The target was fungal prefoldin subunit 6, part of a chaperone that delivers unfolded proteins to the cytosolic chaperonin. The site combined a pair of strands, one offering an edge for backbone pairing, with the helical surface beside them.

Target sequence: MSLEARLQAASADFQKLQAELADAVEARQRLDAQLSENELVRKEFAVLTPKNVVYKMIGPVLVKQEQAEATANVAKRLEFIRSEIKRMEAHLQSVSEKSEKKKQEVRPRVPASRVARPTADRCARS

Starting minibinder, 66 residues: SEADEILRALRAGEKPLKIPPSMPKEEREYLFEEIEKILGGNVKAFAFEDENGWIHLFIQYEKESQ

Predicted starting complex, target first:
Amino acid sequence: MSLEARLQAASADFQKLQAELADAVEARQRLDAQLSENELVRKEFAVLTPKNVVYKMIGPVLVKQEQAEATANVAKRLEFIRSEIKRMEAHLQSVSEKSEKKKQEVRPRVPASRVARPTADRCARS
Amino acid sequence: SEADEILRALRAGEKPLKIPPSMPKEEREYLFEEIEKILGGNVKAFAFEDENGWIHLFIQYEKESQ
């Protein structure tokens, strides 16, 4: 494989990894939004007194719900969202590491090295 | 109306939605029907009534695509 063909293949792979990273970032942002929404509910439930009445909306109807049950449901939801965020962060790290390795394959081979002196060969190893 | 203002806030993504105790029952029922229409059948919502009678509605999305 010629040098030009190898650089083009590496560039295509790098672009694919960048797209995957962007998708993962967007998925992570959606989970953050879900977390924020459920954190707001948790915060409001935390300041409730026994006098407060809590409802669950079923269709267009509010149905009374025990505070302990409502609080437990929100906590369970938050635990799930947080575990999904942890998995997404691990995924982001994996894709980011692959992207960085591929980025080094597409860097121009310049005698003026990616180190202080011309040692660009180390930066372009693949 | 107050219901229409709350529906506007929902569409703008404001949370929580606060429903005044002065809202007539019929208007409140209309409001919740419209909320369900906007959010679809997979949406869960919780509410509590504070000491002043205000209903604080929190929408906990279950939608897979949003």

The binder's second strand initially paired with target residues Val53 to Met57. Its second helix covered the target's Met57 to Leu62 turn, and its third strand lay against the target helix bearing Glu37 to Glu44. All structures and binding outcomes here came from a structure prediction model, and none was measured. Each trial mutated the parent sequence, meaning the best binder so far.

## Trial 1: Glu33

Valine in place of Glu33, in the second helix, left the ranking about the same. Glutamate had rested against target Pro60, whereas valine only grazed it, so that contact seemed to count for little. The parent sequence kept glutamate.

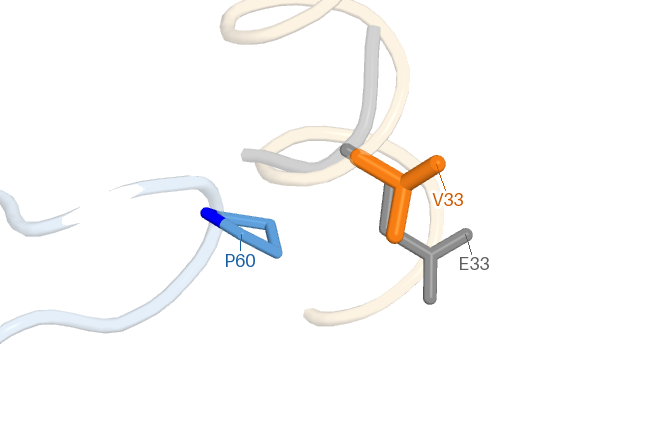
Valine in place of Glu33 near target Pro60, with the old side chain gray, the new one orange and target residues blue. Throughout, dashed lines are the polar contacts of just the one model drawn; a bond that most other predictions lack is treated as absent in the text.

## Trial 2: Gln66

With tyrosine in place of Gln66, predicted affinity hardly moved, and the mutation was dropped. Neither residue made a lasting contact with the target from the binder's C-terminus.

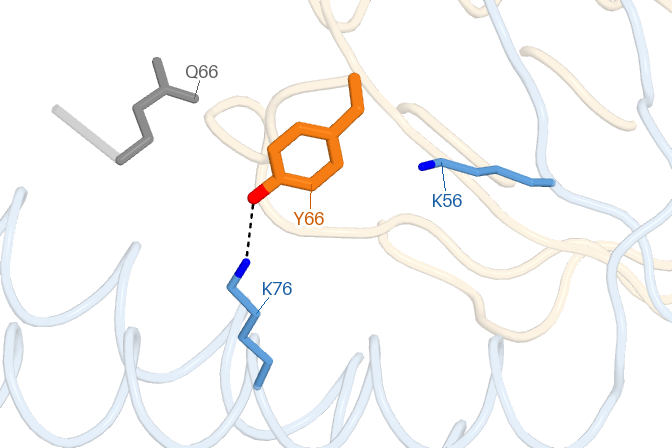
Tyrosine in place of Gln66, with target Lys56 and Lys76 and the old binder overlaid on the new pose.

## Trial 3: Phe46

Tyrosine in place of Phe46, on the second strand, ranked better and entered the parent sequence. The ring still met target Phe45 and Lys56, but now also reached Val41, Ala70 and Val74 on the target helices. This broader footprint probably outweighed the losses elsewhere: binder Phe48 left target Val54, and binder Gln60 and Tyr61 let go of target Arg77.

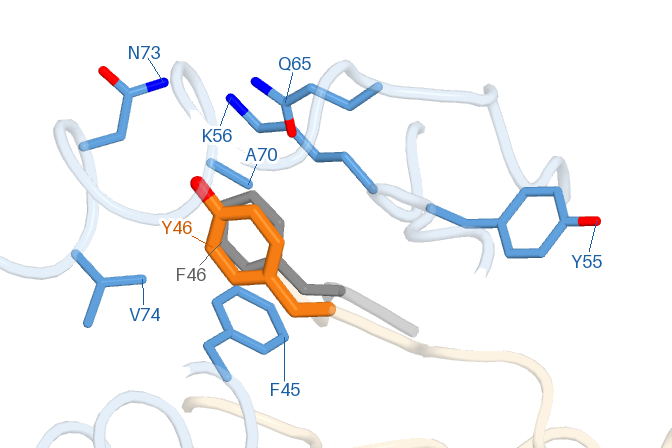
Tyrosine in place of Phe46, among target Phe45, Lys56, Ala70 and Val74.

## Trial 4: Glu62

Aspartate in place of Glu62 made no real difference to the ranking and was set aside. In the loop after the third strand, where glutamate had no steady partner, aspartate formed a salt bridge with target Arg77. Binder Phe48 also regained target Val54. Surface charge pairs often barely repay the cost of shedding water, which may have applied here.

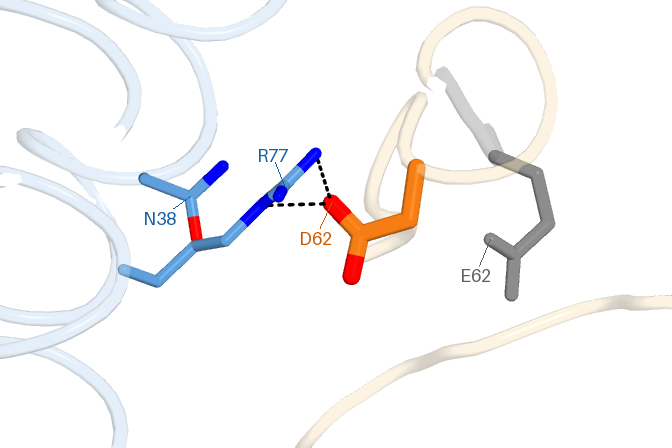
Aspartate in place of Glu62, with target Asn38 and Arg77.

## Trial 5: Glu49

Predicted affinity fell sharply with leucine in place of Glu49, and the mutation was discarded. On the second strand, glutamate had made backbone hydrogen bonds to target Asn52 and Val53 and a side-chain hydrogen bond to target Tyr55. Leucine cannot supply the latter, a plausible cause, though the model could no longer place the binder reliably enough to tell.

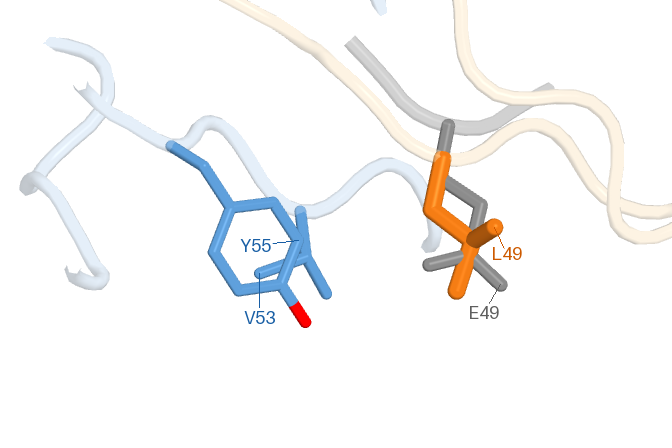
Leucine in place of Glu49, with target Val53 and Tyr55.

## Trial 6: Lys44

A binder with aspartate in place of Lys44 ranked level with the parent sequence, which stood. Lysine, early in the second strand, had no stable contact in this background, while aspartate paired with target Arg77. Again, a salt bridge to that arginine brought no clear gain.

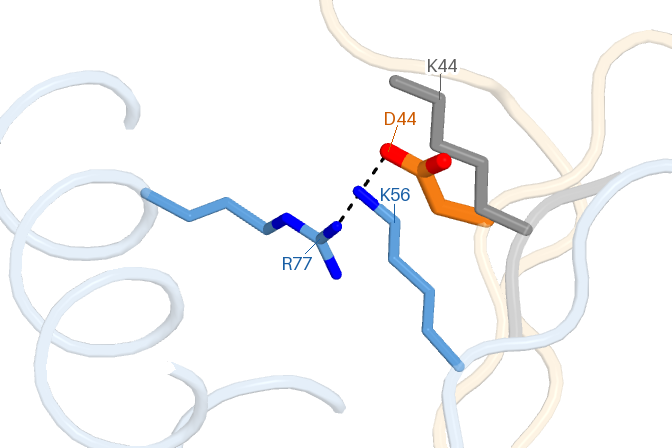
Aspartate in place of Lys44, with target Lys56 and Arg77.

## Trial 7: Lys44, Tyr46, Glu62 and Ser65

This trial combined aspartate in place of Lys44, valine in place of Tyr46, aspartate in place of Glu62 and asparagine in place of Ser65. The result was more likely to bind, by the model, and became the parent sequence.

Binder Asp44 formed salt bridges with target Lys56 and Arg77. Valine, a branched residue well suited to strands, kept target Val41 and Phe45 but gave up the tyrosine's other contacts. Binder Phe48 recovered target Val54 and binder Gln60 recovered target Arg77, while the binder's loop residues Asp62 and Asn65 had no steady partners. The smaller valine may have let the neighbouring charges settle together, but no single mutation could be credited.

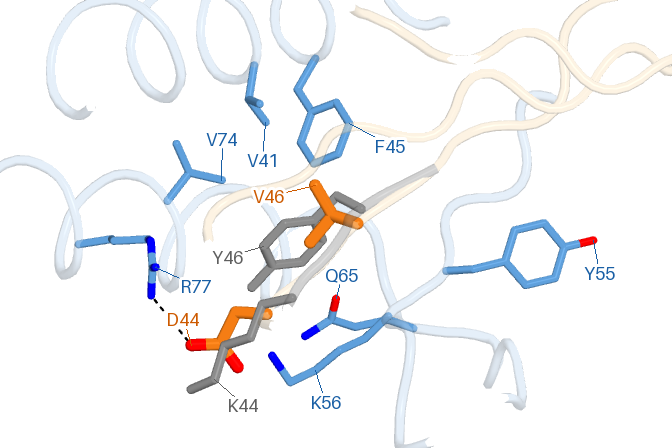
Valine in place of Tyr46 and aspartate in place of Lys44, with target Val41, Phe45, Lys56 and Arg77.

## Trial 8: Glu49

Isoleucine in place of Glu49 ranked worse and was not kept. The backbone bonds to target Asn52 and Val53 survived, but the hydrogen bond to target Tyr55 gave way to a nonpolar contact. Together with the leucine result, this suggested that the tyrosine hydroxyl favored an acceptor here.

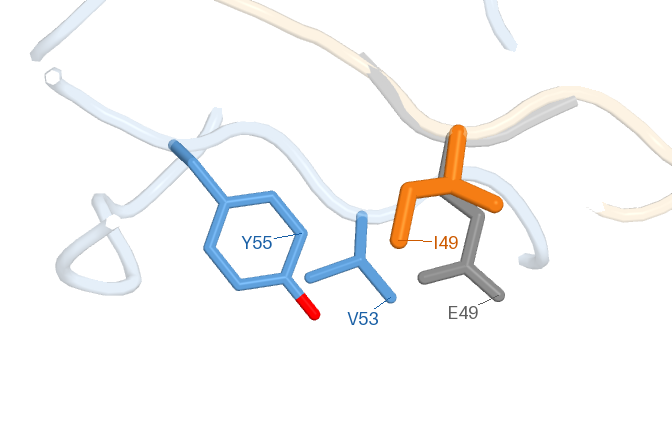
Isoleucine in place of Glu49, with target Val53 and Tyr55.

## Trial 9: Val46, Ala47, Glu49 and Ile55

Phenylalanine in place of Val46, glycine in place of Ala47, arginine in place of Glu49 and valine in place of Ile55 together ranked far worse, and all were discarded.

The strand pairing held, but glycine lost alanine's side-chain contact with target Tyr55, and arginine lost the hydrogen bond to it. Binder Val55, on the third strand, scarcely reached target Leu62, and binder Phe46 exchanged target Val41 for Lys56. Thinner coverage of the target strands and a more flexible glycine backbone were likely costs, though their shares could not be separated.

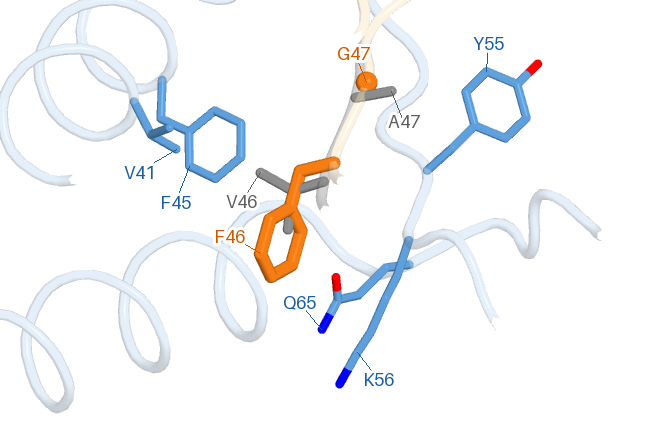
Phenylalanine in place of Val46 and glycine in place of Ala47, with target Val41, Phe45, Tyr55 and Lys56.

## Trial 10: Ile59

Proline in place of Ile59, on the third strand, left predicted affinity essentially unchanged and was not adopted. Both residues merely brushed target Glu37. Binder Val43 gained contact with target Met57 and binder Ile55 with target Tyr55, while binder Gln60 lost target Arg77, perhaps an even trade.

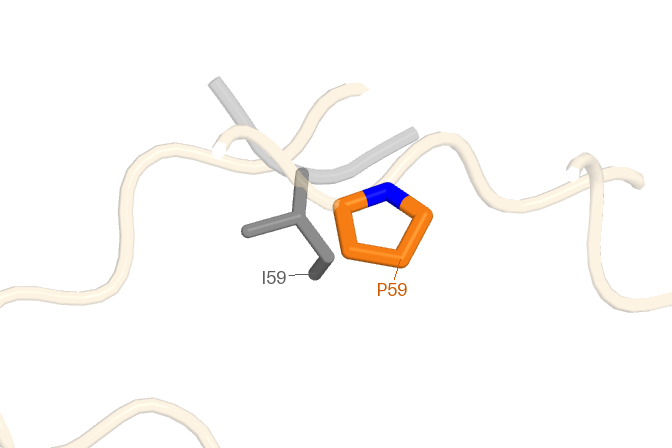
Proline in place of Ile59, with no target residue near enough to draw.

## Trial 11: Phe48

The ranking held steady with tyrosine in place of Phe48, so phenylalanine stayed. This second-strand ring remained against target Leu48 and Val54, losing target Phe45 but hydrogen bonding to target Glu44. The polar gain apparently offset the lost aromatic contact.

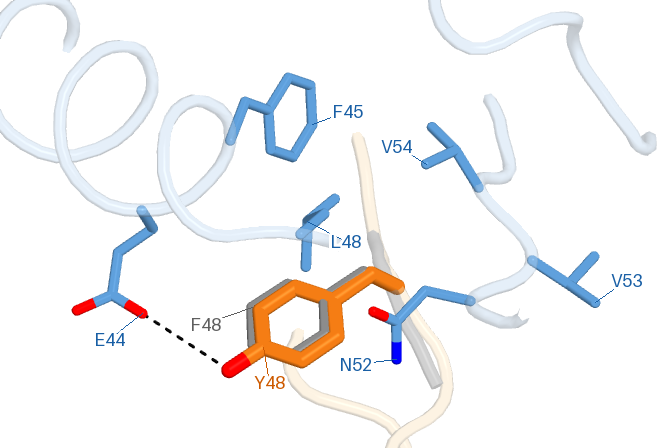
Tyrosine in place of Phe48, with target Glu44, Phe45, Leu48 and Val54.

## Trial 12: Phe32, Ala45, Ala47 and Phe48

With isoleucine in place of Phe32, leucine in place of Ala45, isoleucine in place of Ala47 and glutamate in place of Phe48, predicted affinity fell steeply. None was carried forward.

In the parent sequence, Phe32 had covered target Met57, Pro60 and Leu62, the alanines had lain against target Met57 and Tyr55, and Phe48 had occupied a hydrophobic patch. The mutant had no dependable docking geometry. Crowding at the paired strands and a charge in that patch were both possible causes.

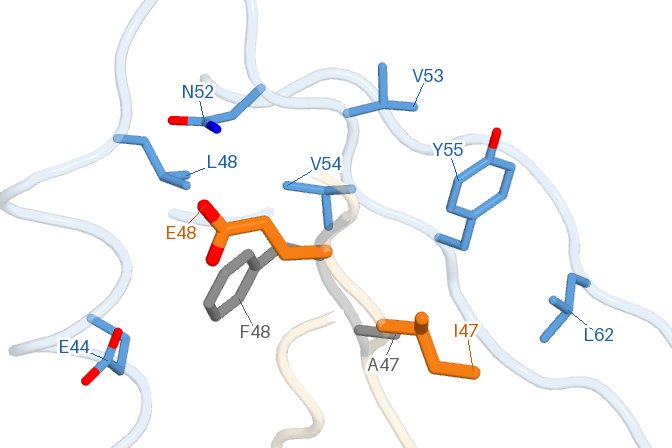
Glutamate in place of Phe48 and isoleucine in place of Ala47, with target Glu44, Leu48, Val54, Tyr55 and Leu62.

## Trial 13: Phe58

Asparagine in place of Phe58, on the third strand, was less likely to bind, by the model, and was dropped. The ring had spanned target Leu40, Val41 and Glu44. Asparagine kept Val41 and hydrogen bonded to Glu44, which binder Phe48 now also touched, but this seemed a poor return for the lost nonpolar surface.

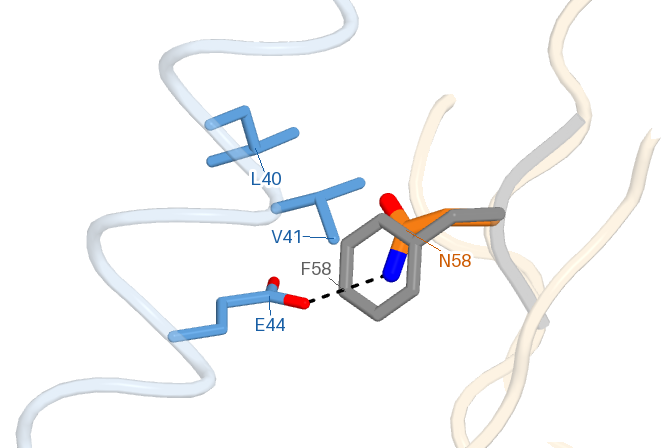
Asparagine in place of Phe58, with target Leu40, Val41 and Glu44.

## Trial 14: Ile35

Valine in place of Ile35 ranked much like the parent sequence and did not replace it. Both side chains reached target Met57 from the second helix, so isoleucine's extra carbon appeared dispensable.

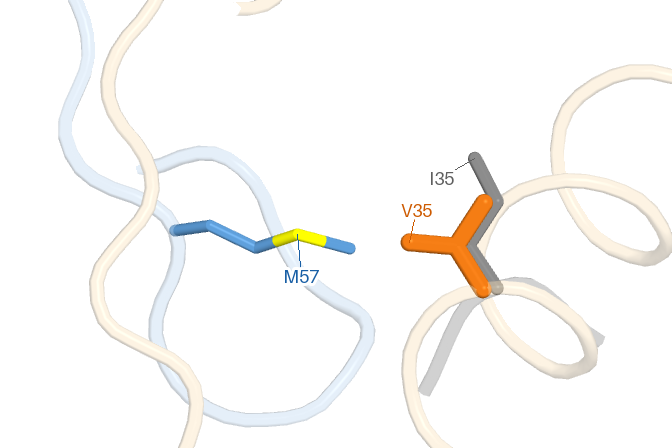
Valine in place of Ile35, beside target Met57.

## Trial 15: Ala47

On its own, isoleucine in place of Ala47 ranked far worse and was rejected. Alanine had sat against target Tyr55 while their backbones hydrogen bonded; with isoleucine, the binder's placement became uncertain. A bulky, branched side chain probably kept the strands from closing.

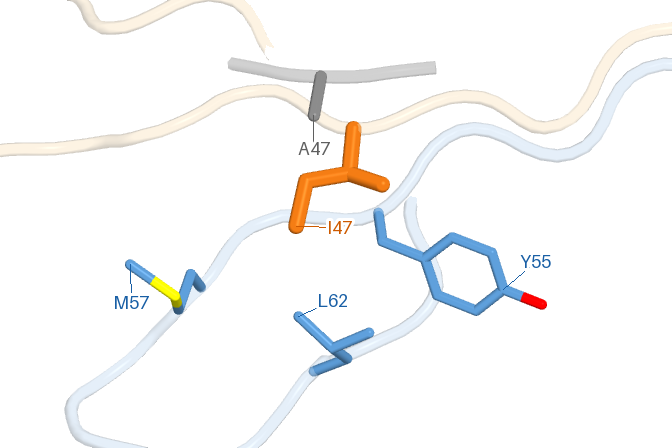
Isoleucine in place of Ala47, with target Tyr55, Met57 and Leu62.

## Trial 16: Asp44

Lysine in place of Asp44, a reversion, had little effect on predicted affinity, and aspartate stayed. The salt bridges vanished and lysine sat near the like charge of target Arg77, while binder Val46 gained contact with target Lys56. Charge at this position seemed to matter less than the contacts implied.

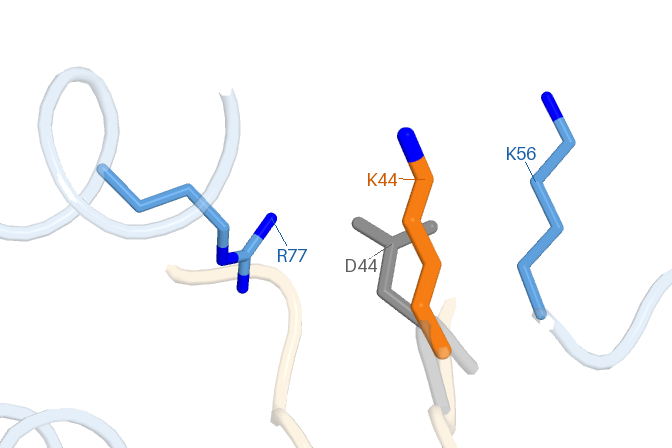
Lysine in place of Asp44, with target Lys56 and Arg77.

## Trial 17: Ala45, Val46, Ala47 and Asp62

Leucine in place of Ala45, isoleucine in place of both Val46 and Ala47, and glutamate in place of Asp62 made the design far less likely to bind, by the model. The parent sequence was retained. No trustworthy arrangement replaced the pairing with target Tyr55 and Met57. Binder Ile47 had caused the same collapse alone and could account for this one, leaving the other mutations unjudged.

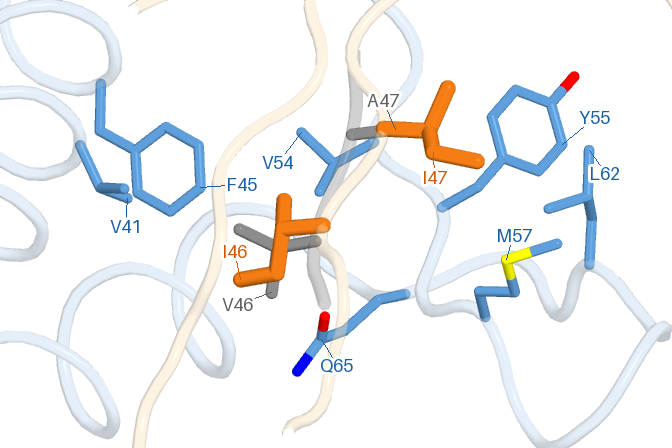
Isoleucine in place of both Ala47 and Val46, with target Val41, Phe45, Tyr55 and Met57.

## Trial 18: Phe58

Predicted affinity fell with aspartate in place of Phe58, and phenylalanine remained. Aspartate still touched target Val41, but lost target Leu40 and brought a negative charge close to target Glu44. As with asparagine, losing the ring was the likely cost, here possibly joined by repulsion.

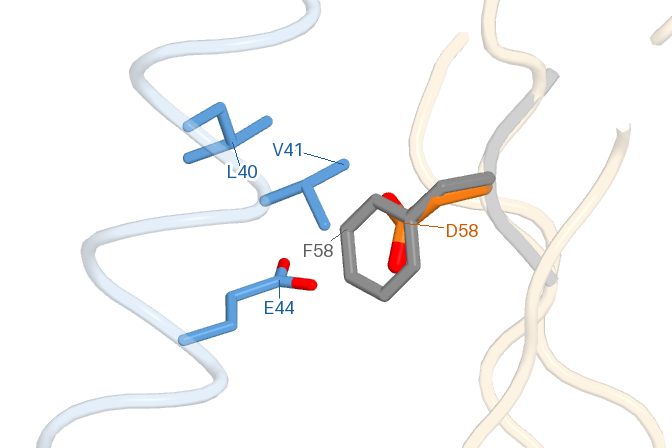
Aspartate in place of Phe58, with target Leu40, Val41 and Glu44.

## Trial 19: Lys15

Glutamine in place of Lys15, in a binder loop, ranked better and was adopted. Lysine had formed a salt bridge with target Glu37, whereas glutamine only skimmed target Glu37 and Leu40. Elsewhere, binder Ile55 gained contact with target Tyr55, and binder Asp62 with target Gln34. The local contacts did not explain the gain, though a small resettling of the binder might.

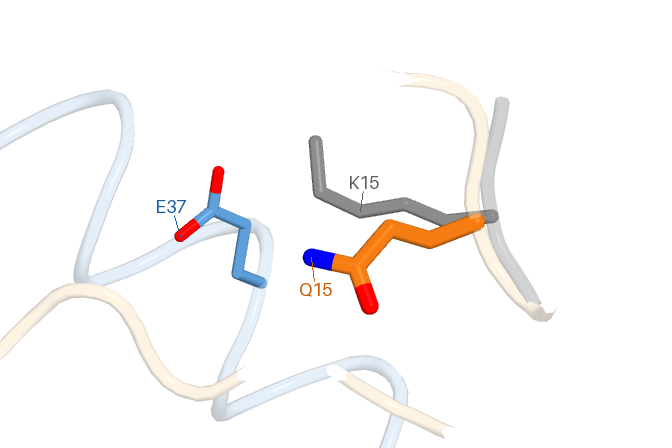
Glutamine in place of Lys15, near target Glu37.

## The final design and what the target favored

The best design came from trial 19 and ranked far better than the start. It carried glutamine in place of Lys15, aspartate in place of Lys44 and Glu62, valine in place of Phe46 and asparagine in place of Ser65.

Final sequence: SEADEILRALRAGEQPLKIPPSMPKEEREYLFEEIEKILGGNVDAVAFEDENGWIHLFIQYDKENQ

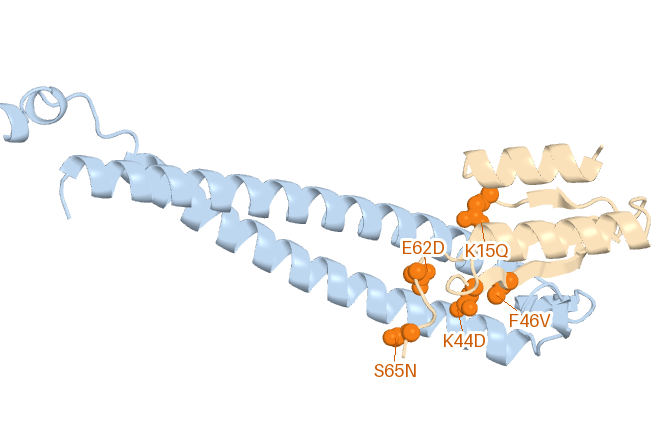
The final complex, with the target pale blue, the binder pale orange and side chains that differ from the start as orange spheres.

The predictions favored a binder strand paired with target Val53, Tyr55 and Met57 through binder positions 49, 47 and 45. Position 47 did best with a small alanine and position 49 with a glutamate able to hydrogen bond to target Tyr55. Binder Ala45 was never changed alone. Facing target Val41 and Phe45, binder position 46 did better with tyrosine than phenylalanine, and accepted valine in combination. Either aromatic served at binder position 48.

Flanking that strand, the predictions favored a large hydrophobic ring at binder position 58, over target Leu40 and Val41, and glutamine over lysine at position 15. Binder Phe32, with isoleucine or valine at position 35, covered target Met57. Binder Asp44 and Asp62 both ended up salt-bridged to target Arg77, although neither helped alone. The changes to avoid, by the model, were bulk at binder position 47, an aliphatic side chain at 49, and a small polar or acidic one at 58.